# A nanobody against a putative quinol monooxygenase from Mucilaginibacter

Target sequence: MKKTNKVTVLAEYTILPGFEKEVMEAAEIVWLETLKEPGCESYFFTTRKESPNAVFCYEVFRSQAEFDQHLSADYTQDFLEKLKGKVEGGVRKTTFVEDFEHTIN

Starting nanobody, numbered sequentially like the target: QVQLQESGGGLVQAGGSLRLSCAASGIIFEILLMAWYRQTPGKQRERIAIIFSDGSTNYVDSVKGRFTISRDDAKNTMYLQMNSLIPEDTAVYYCNLLALEGGVFTIFWGRGTQVTVSS

Backbone model:
Amino acid sequence: MKKTNKVTVLAEYTILPGFEKEVMEAAEIVWLETLKEPGCESYFFTTRKESPNAVFCYEVFRSQAEFDQHLSADYTQDFLEKLKGKVEGGVRKTTFVEDFEHTIN
Amino acid sequence: QVQLQESGGGLVQAGGSLRLSCAASGIIFEILLMAWYRQTPGKQRERIAIIFSDGSTNYVDSVKGRFTISRDDAKNTMYLQMNSLIPEDTAVYYCNLLALEGGVFTIFWGRGTQVTVSS
Repeated sequence: MKKTNKVTVLAEYTILPGFEKEVMEAAEIVWLETLKEPGCESYFFTTRKESPNAVFCYEVFRSQAEFDQHLSADYTQDFLEKLKGKVEGGVRKTTFVEDFEHTIN
Repeated sequence: QVQLQESGGGLVQAGGSLRLSCAASGIIFEILLMAWYRQTPGKQRERIAIIFSDGSTNYVDSVKGRFTISRDDAKNTMYLQMNSLIPEDTAVYYCNLLALEGGVFTIFWGRGTQVTVSS
């Protein structure tokens, strides 16, 4: 397996009761706008089947510079502001992970 | 507790210069980007300049070549040098930063400083 220079993040949060529609609508905006970014390679926006307010995102960006551009985007900043007070513990946790490339024969 | 303090605003004649400062205090975590926004009455706030942790910058076309953003990481202070000011630059200017601590991104805003450019 080979490590990549891509930026891969796992994001998770649980939406507080009563805020599901508002937060999901804001997240959809970020999701669809991020898919338009030339530096975004993947963006999966999912919820747990047994707990639909538990959000899990898997995001892949081509480089650190393009991830930084994503963080600077108005839709990203607006989303981070809208989350305040609407998720459990006040925390949208982002974990940076290592991607490995596979050789397919 | 992070606090942002803008200074350097005021009244200036067209063609003049101002230097805005934004001092960040209470920061114990990584600052990923810092930016200047401005807002005129009846309009949405507009980001006019941004500087990243590697020192790279971007500007909107209306200020490019006239305004320069910079940062002094030792002082946790950002600056906006504003040259060749025109009346259309009249606005409240806000500083903004995005920080990362323990995998959590947090946005901070200053209270704003008025810049008025007289013709």

All structures and binding effects described here were computed rather than measured.

## CDR2 and CDR3 at the target's helical surface

The first step was Asn58Glu, in the nanobody's CDR2, where the asparagine only grazed the target's Gln69. The mutant outperformed the starting nanobody in silico and became the working design. Glu58 formed a hydrogen bond to Gln69, although framework residue Arg47 no longer rested against the target's Ser72. Glutamate is one carbon longer than asparagine, which probably brought a good acceptor within reach of the glutamine amide.

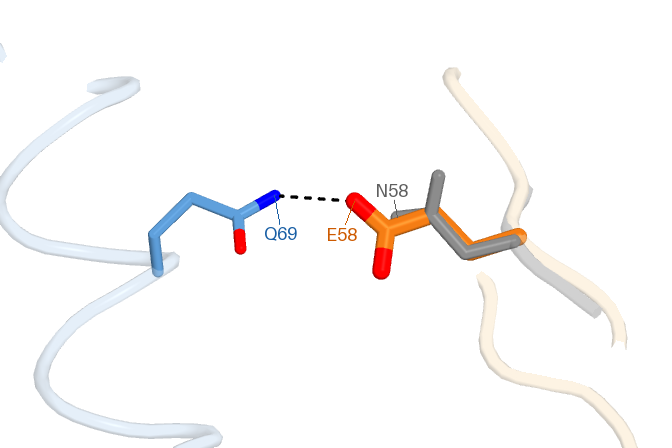
Asn58Glu beside the target's Gln69, with the old side chain in gray, the new one in orange and target residues in blue, as in all the close-ups. In every panel, a dashed line is a polar contact in that particular model; some don't hold up in repeat predictions, and the text doesn't count them.

Next came Phe105Tyr. This CDR3 phenylalanine lay against a largely hydrophobic target patch made of Phe67, Leu71, Leu80, Thr94 and Phe96. In silico, the mutant underperformed the working design and was dropped. Tyrosine kept Leu71, Thr94 and Phe96 but lost Phe67 and Leu80. Its hydroxyl found no hydrogen-bond partner on the target and was probably a poor fit for such nonpolar surroundings.

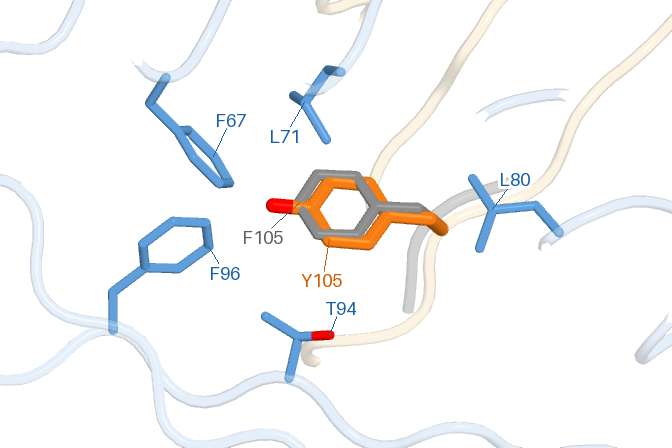
Phe105Tyr with the target's Phe67, Leu71, Leu80, Thr94 and Phe96.

Phe52Asp replaced a CDR2 ring that leaned on the target's Asp68 and Ser72. It underperformed by a wide margin in silico, and no reliable binding arrangement was predicted. The mutation removed a broad packing surface and would have put a negative charge near Asp68, either of which could have been costly.

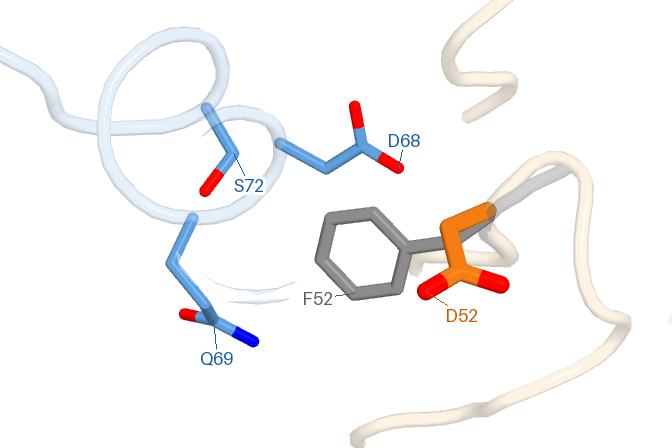
Phe52Asp, laid onto the earlier design's pose, with the target's Asp68, Gln69 and Ser72.

## Around the target's Ser72 and Gln77

In CDR1, Leu33Phe enlarged a side chain that touched the target's Leu71 and Ser72. This mutant outperformed the working design in silico and replaced it. Phe33 kept both neighbors and also reached Gln77. Elsewhere in the nanobody, Tyr37 gained hydrogen bonds to the target's Asp74 and Gln77, and Asn96 gained one to Gln77. The larger ring may have filled spare room and settled the nanobody so that these polar groups could meet.

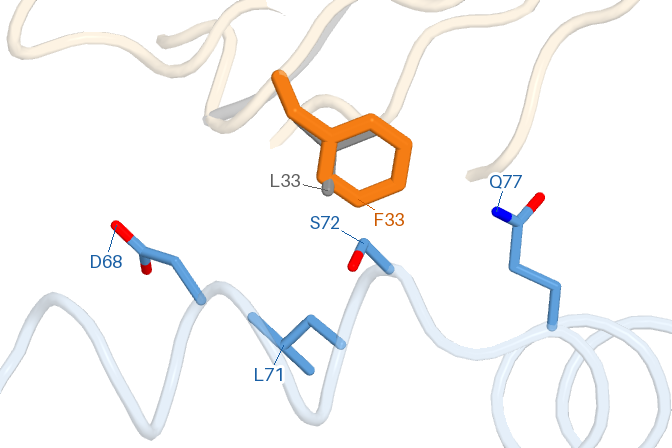
Leu33Phe with the target's Asp68, Leu71, Ser72 and Gln77.

The following step, Ile107Phe, put a ring in CDR3 where isoleucine sat against the target's Gln77, Leu80 and Glu81. The result underperformed in silico and was set aside. Phe107 lost Glu81, while the nanobody's Phe33 parted from Gln77 and Tyr37 lost its bond to Asp74. The ring's shape probably suited this helical surface less well and disturbed its neighbors.

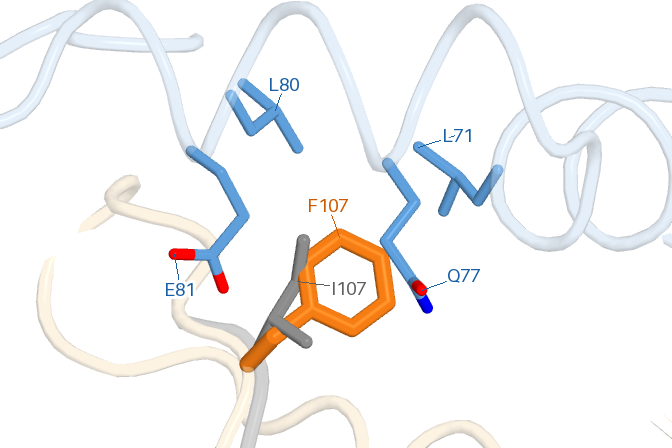
Ile107Phe with the target's Leu71, Gln77, Leu80 and Glu81.

Ile50Ser made a CDR2 residue small and polar; the isoleucine had only brushed the target's Ser72. The mutant underperformed severely in silico, giving no trustworthy model of the complex. So slight a contact does not explain the loss. Ile50 may instead have supported neighboring nanobody side chains that meet the target.

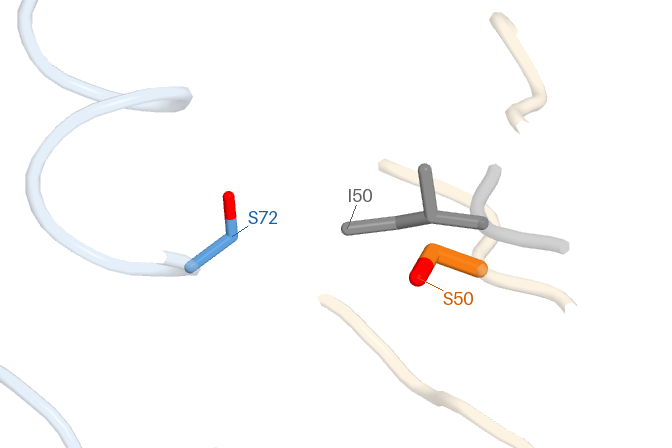
Ile50Ser beside the target's Ser72.

## CDR3 along the target's strand

Gly103Leu added a side chain at a CDR3 position whose backbone was hydrogen-bonded to that of the target's Thr94. The mutant was level with the working design in silico and was not adopted. Leu103 preserved the backbone bond and lay against Lys93 and Thr94. The added surface brought no evident benefit, suggesting that the main chain did the useful work here.

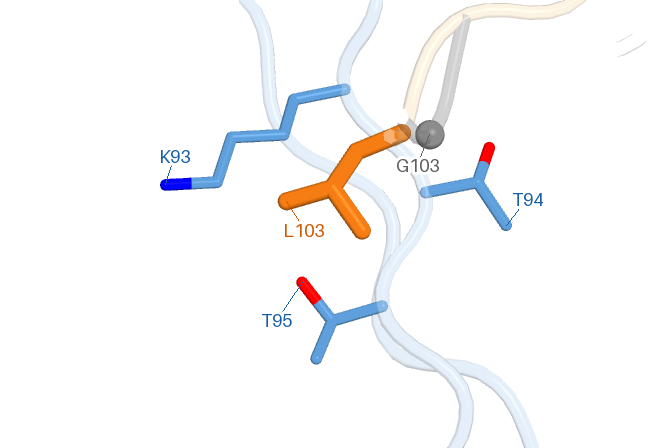
Gly103Leu with the target's Lys93, Thr94 and Thr95.

Gly103Arg placed a long, positively charged side chain on the same backbone link to Thr94. It too matched the working design in silico, so glycine stayed. Arg103 kept the backbone bond, made a salt bridge with the target's Glu12, hydrogen-bonded to Thr95 and rested on Lys93. The nanobody's Val104 and Phe105 also gained contact with the target's Val91 and Phe96, respectively. Repulsion from Lys93 may have offset these gains, or, as leucine suggested, the side chain may simply have mattered little.

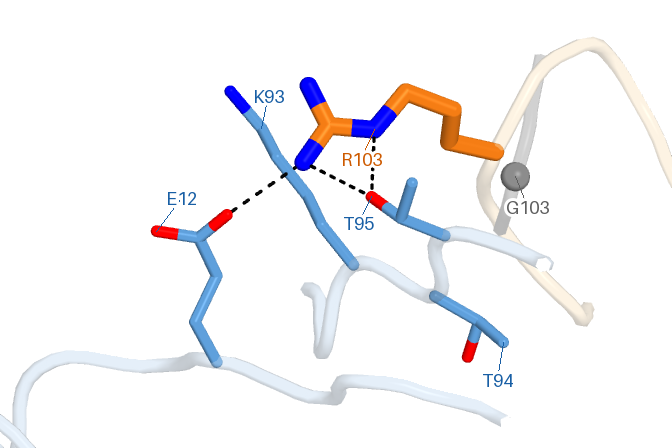
Gly103Arg with the target's Glu12, Lys93, Thr94 and Thr95.

## Side chains facing the helical surface

Ile107Leu changed only the branching of the CDR3 residue that touched the target's Gln77, Leu80 and Glu81. It underperformed in silico, and isoleucine was retained. Leu107 lost Leu80, and the hydrogen bonds from the nanobody's Tyr37 to Asp74 and from Asn96 to Gln77 disappeared. Leucine and phenylalanine each gave up part of isoleucine's footprint, so branching close to the backbone seemed to suit this site.

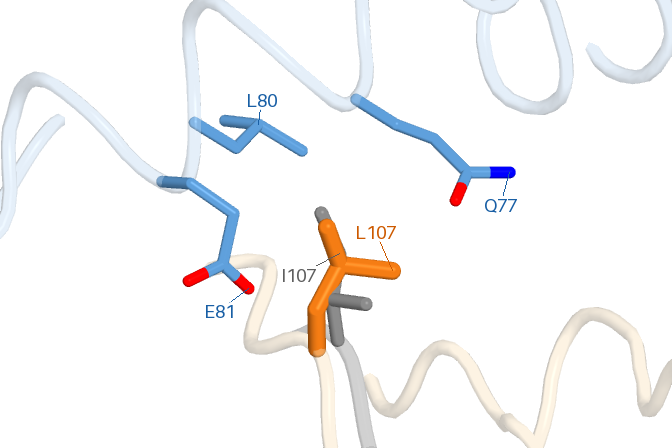
Ile107Leu with the target's Gln77, Leu80 and Glu81.

With Ile50Phe, an aromatic ring replaced the CDR2 isoleucine that skimmed the target's Ser72. The mutant fell far short in silico, with no dependable pose predicted. Since both a smaller and a larger residue underperformed badly, position 50 probably needed a close fit within the nanobody's own binding face, though the target contacts could not establish this.

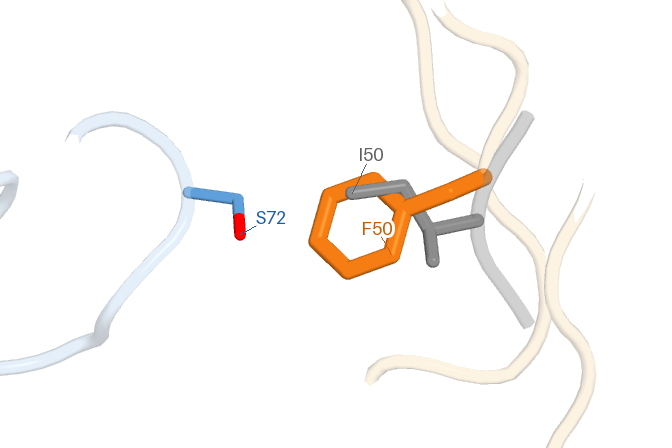
Ile50Phe beside the target's Ser72.

Asn96Gly removed the side chain at the base of CDR3 that hydrogen-bonded to the target's Gln77. In silico it greatly underperformed the working design, and the complex could not be modelled with confidence. The missing bond may have contributed, but the starting nanobody had docked without it. Glycine could also have left a cavity or loosened the loop.

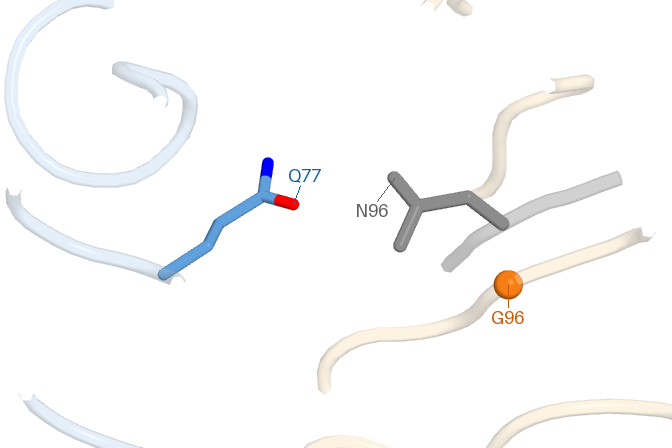
Asn96Gly beside the target's Gln77.

Phe105Thr shrank the CDR3 residue that at this stage touched the target's Phe67, Leu71 and Thr94. The mutant underperformed heavily in silico and was discarded. Threonine made only glancing contact with Leu80, Arg92 and Thr94, and the nanobody's Tyr37 lost its bonds to Asp74 and Gln77. Together with the tyrosine result, this suggested that the patch called for a side chain both large and nonpolar.

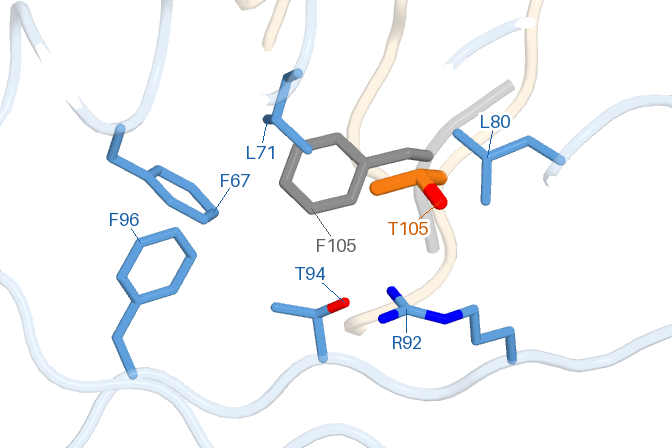
Phe105Thr with the target's Phe67, Leu71, Leu80, Arg92, Thr94 and Phe96.

Phe52Leu exchanged the CDR2 ring, now lying across the target's Asp68, Gln69 and Ser72, for an aliphatic side chain. The two designs performed about equally in silico, and phenylalanine was kept. Leu52 touched Ala65, Asp68 and Gln69, and neighboring Ser53 gained backbone and side-chain hydrogen bonds to Asp68. Meanwhile the nanobody's Phe33 lost Gln77, and Tyr37 lost its bonds to Asp74 and Gln77. Gains on one side of the interface apparently balanced losses on the other.

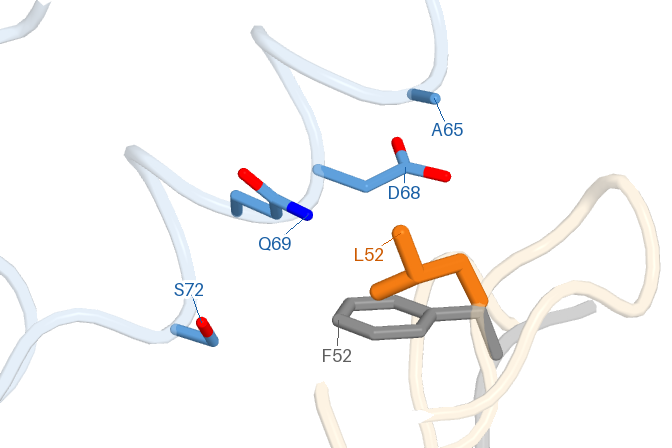
Phe52Leu with the target's Ala65, Asp68, Gln69 and Ser72.

## Around the target's Leu71

Phe33Asp introduced a charge in CDR1, where the ring covered the target's Leu71, Ser72 and Gln77. It underperformed drastically in silico and yielded no convincing complex. A short carboxylate would cover little of Leu71 and would be costly to strip of water. The progression from aspartate to leucine to phenylalanine pointed to a preference for hydrophobic bulk.

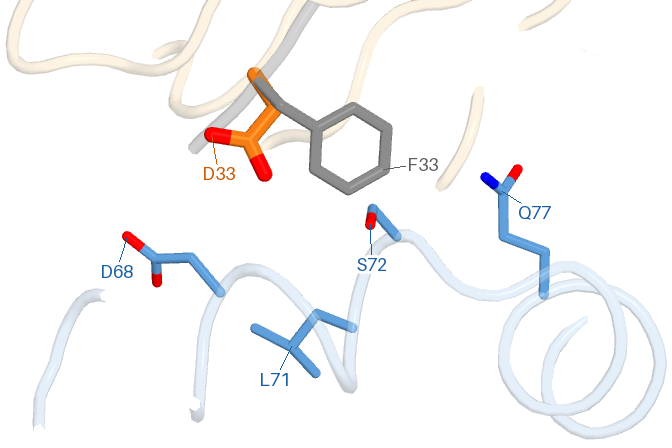
Phe33Asp, laid onto the earlier design's pose, with the target's Asp68, Leu71, Ser72 and Gln77.

Leu98Met altered a CDR3 residue that also rested on the target's Leu71. The mutant outperformed the working design in silico and was carried forward. Met98 still touched Leu71, and the nanobody's Phe105 regained contact with the target's Phe96. The flexible, unbranched methionine may have let the nearby ring settle more fully into its patch, although the contacts changed too little to be sure.

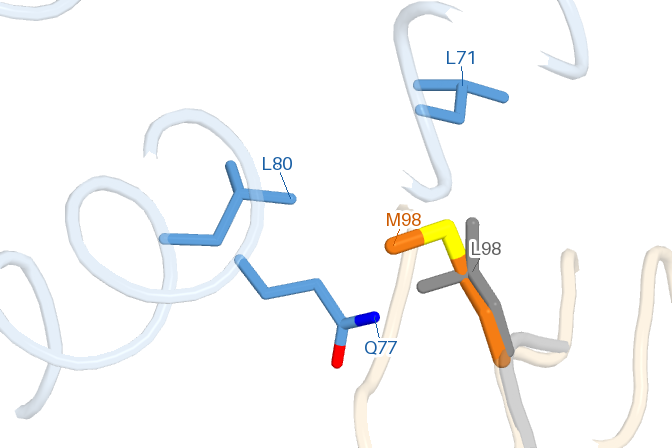
Leu98Met with the target's Leu71, Gln77 and Leu80.

## The CDR2 and CDR3 flanks

Phe52Ile put a beta-branched residue in place of the ring spanning the target's Asp68, Gln69 and Ser72. This mutant underperformed in silico and was not kept. Like leucine, Ile52 touched Ala65, Asp68 and Gln69, with Ser53 bonding to Asp68. The nanobody's Leu32 gained contact with Leu71, while Tyr37 lost its bond to Gln77. These contacts did not explain why isoleucine fared worse than leucine had; its branching may have been awkward for CDR2.

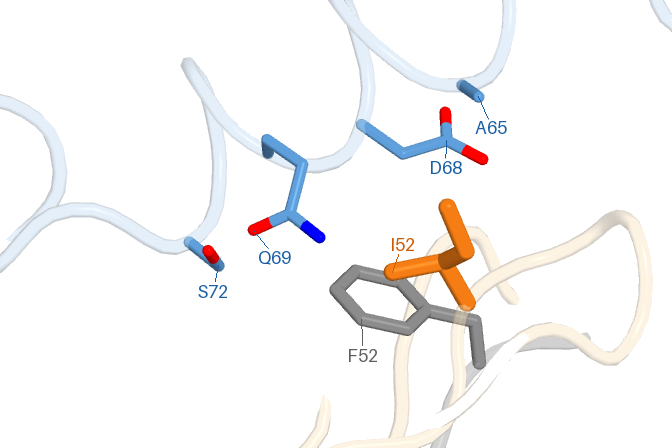
Phe52Ile with the target's Ala65, Asp68, Gln69 and Ser72.

Phe52Tyr added a hydroxyl to that same ring over Asp68, Gln69 and Ser72. Performance in silico was essentially unchanged, and the working design stood. Tyr52 stayed against Asp68 and Gln69 and hydrogen-bonded to Ser72. Unlike the patch under position 105, this polar surface offered the hydroxyl a partner, though the bond may only have repaid the loss of bound water.

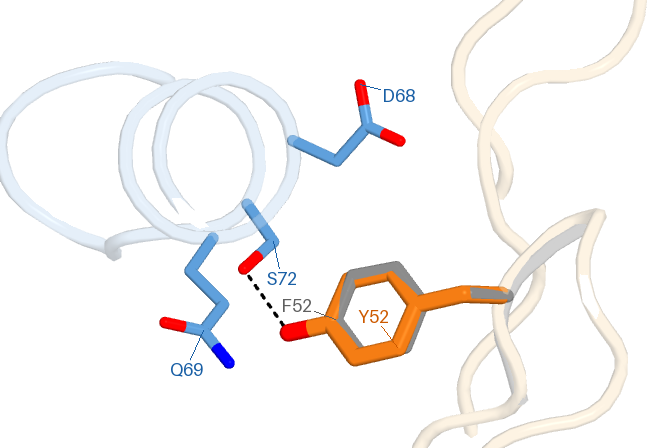
Phe52Tyr with the target's Asp68, Gln69 and Ser72.

Val104Ile lengthened a CDR3 side chain that made faint contact with the target's loop residues Val91 and Arg92. The mutant neither outperformed nor underperformed in silico, so valine remained. Ile104 sat more firmly against Val91, while the nanobody's Tyr37 lost its bond to Gln77. A little extra packing at this edge appeared to count for little.

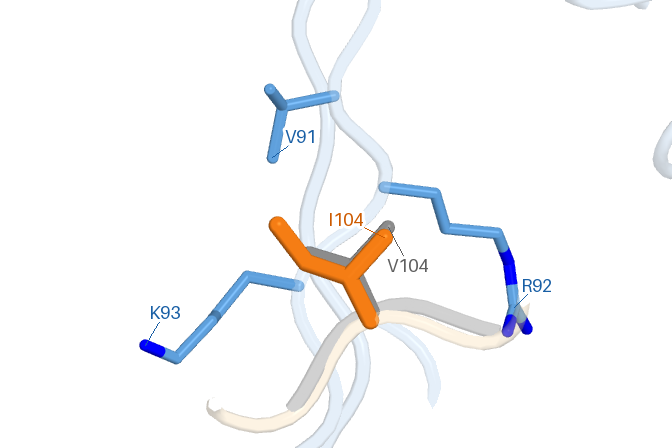
Val104Ile with the target's Val91, Arg92 and Lys93.

## What the predictions favor at this interface

The best design overall combined Leu33Phe, Asn58Glu and Leu98Met. It far outperformed the starting nanobody in silico, and its interface was predicted with moderate confidence.

Final sequence: QVQLQESGGGLVQAGGSLRLSCAASGIIFEILFMAWYRQTPGKQRERIAIIFSDGSTEYVDSVKGRFTISRDDAKNTMYLQMNSLIPEDTAVYYCNLMALEGGVFTIFWGRGTQVTVSS

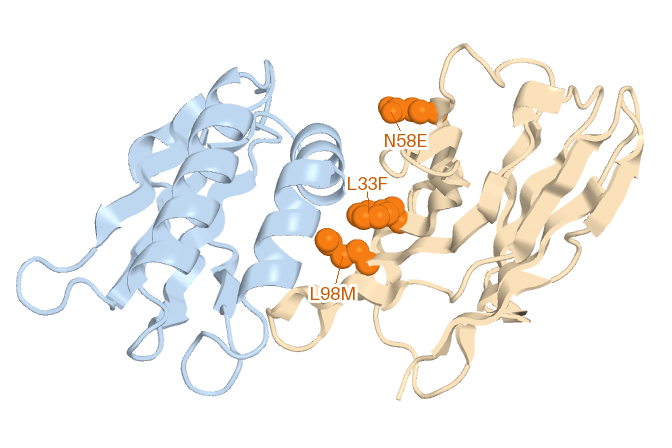
The whole final complex, with the target in pale blue, the nanobody in pale orange and the side chains that differ from the start as orange spheres.

The predictions favored hydrophobic cover for the target's Leu71 and its surroundings. The nanobody supplied this with phenylalanine at 33, methionine at 98 and phenylalanine at 105, which also reached the target's Phe67, Thr94 and Phe96. Isoleucine was preferred at 107, against Gln77, Leu80 and Glu81, and at 50, despite scant target contact. Position 52 accepted phenylalanine, tyrosine or leucine.

Polar groups accompanied this packing. Glu58 bonded to the target's Gln69, Arg47 to Ser72, Asn96 to Gln77, and Tyr37 to Asp74 and Gln77, although the Tyr37 bonds were sometimes lost without a net penalty. The backbone of Gly102 and Gly103 held the target's strand at Lys93 and Thr94, and the larger side chains tried at 103 and 104 brought no predicted gain.

The predictions argued against aspartate at 33 or 52, isoleucine at 52, serine or phenylalanine at 50, glycine at 96, tyrosine or threonine at 105, and leucine or phenylalanine at 107. They favored well-fitted nonpolar side chains at the center of the interface, with polar groups placed where the target offered a partner.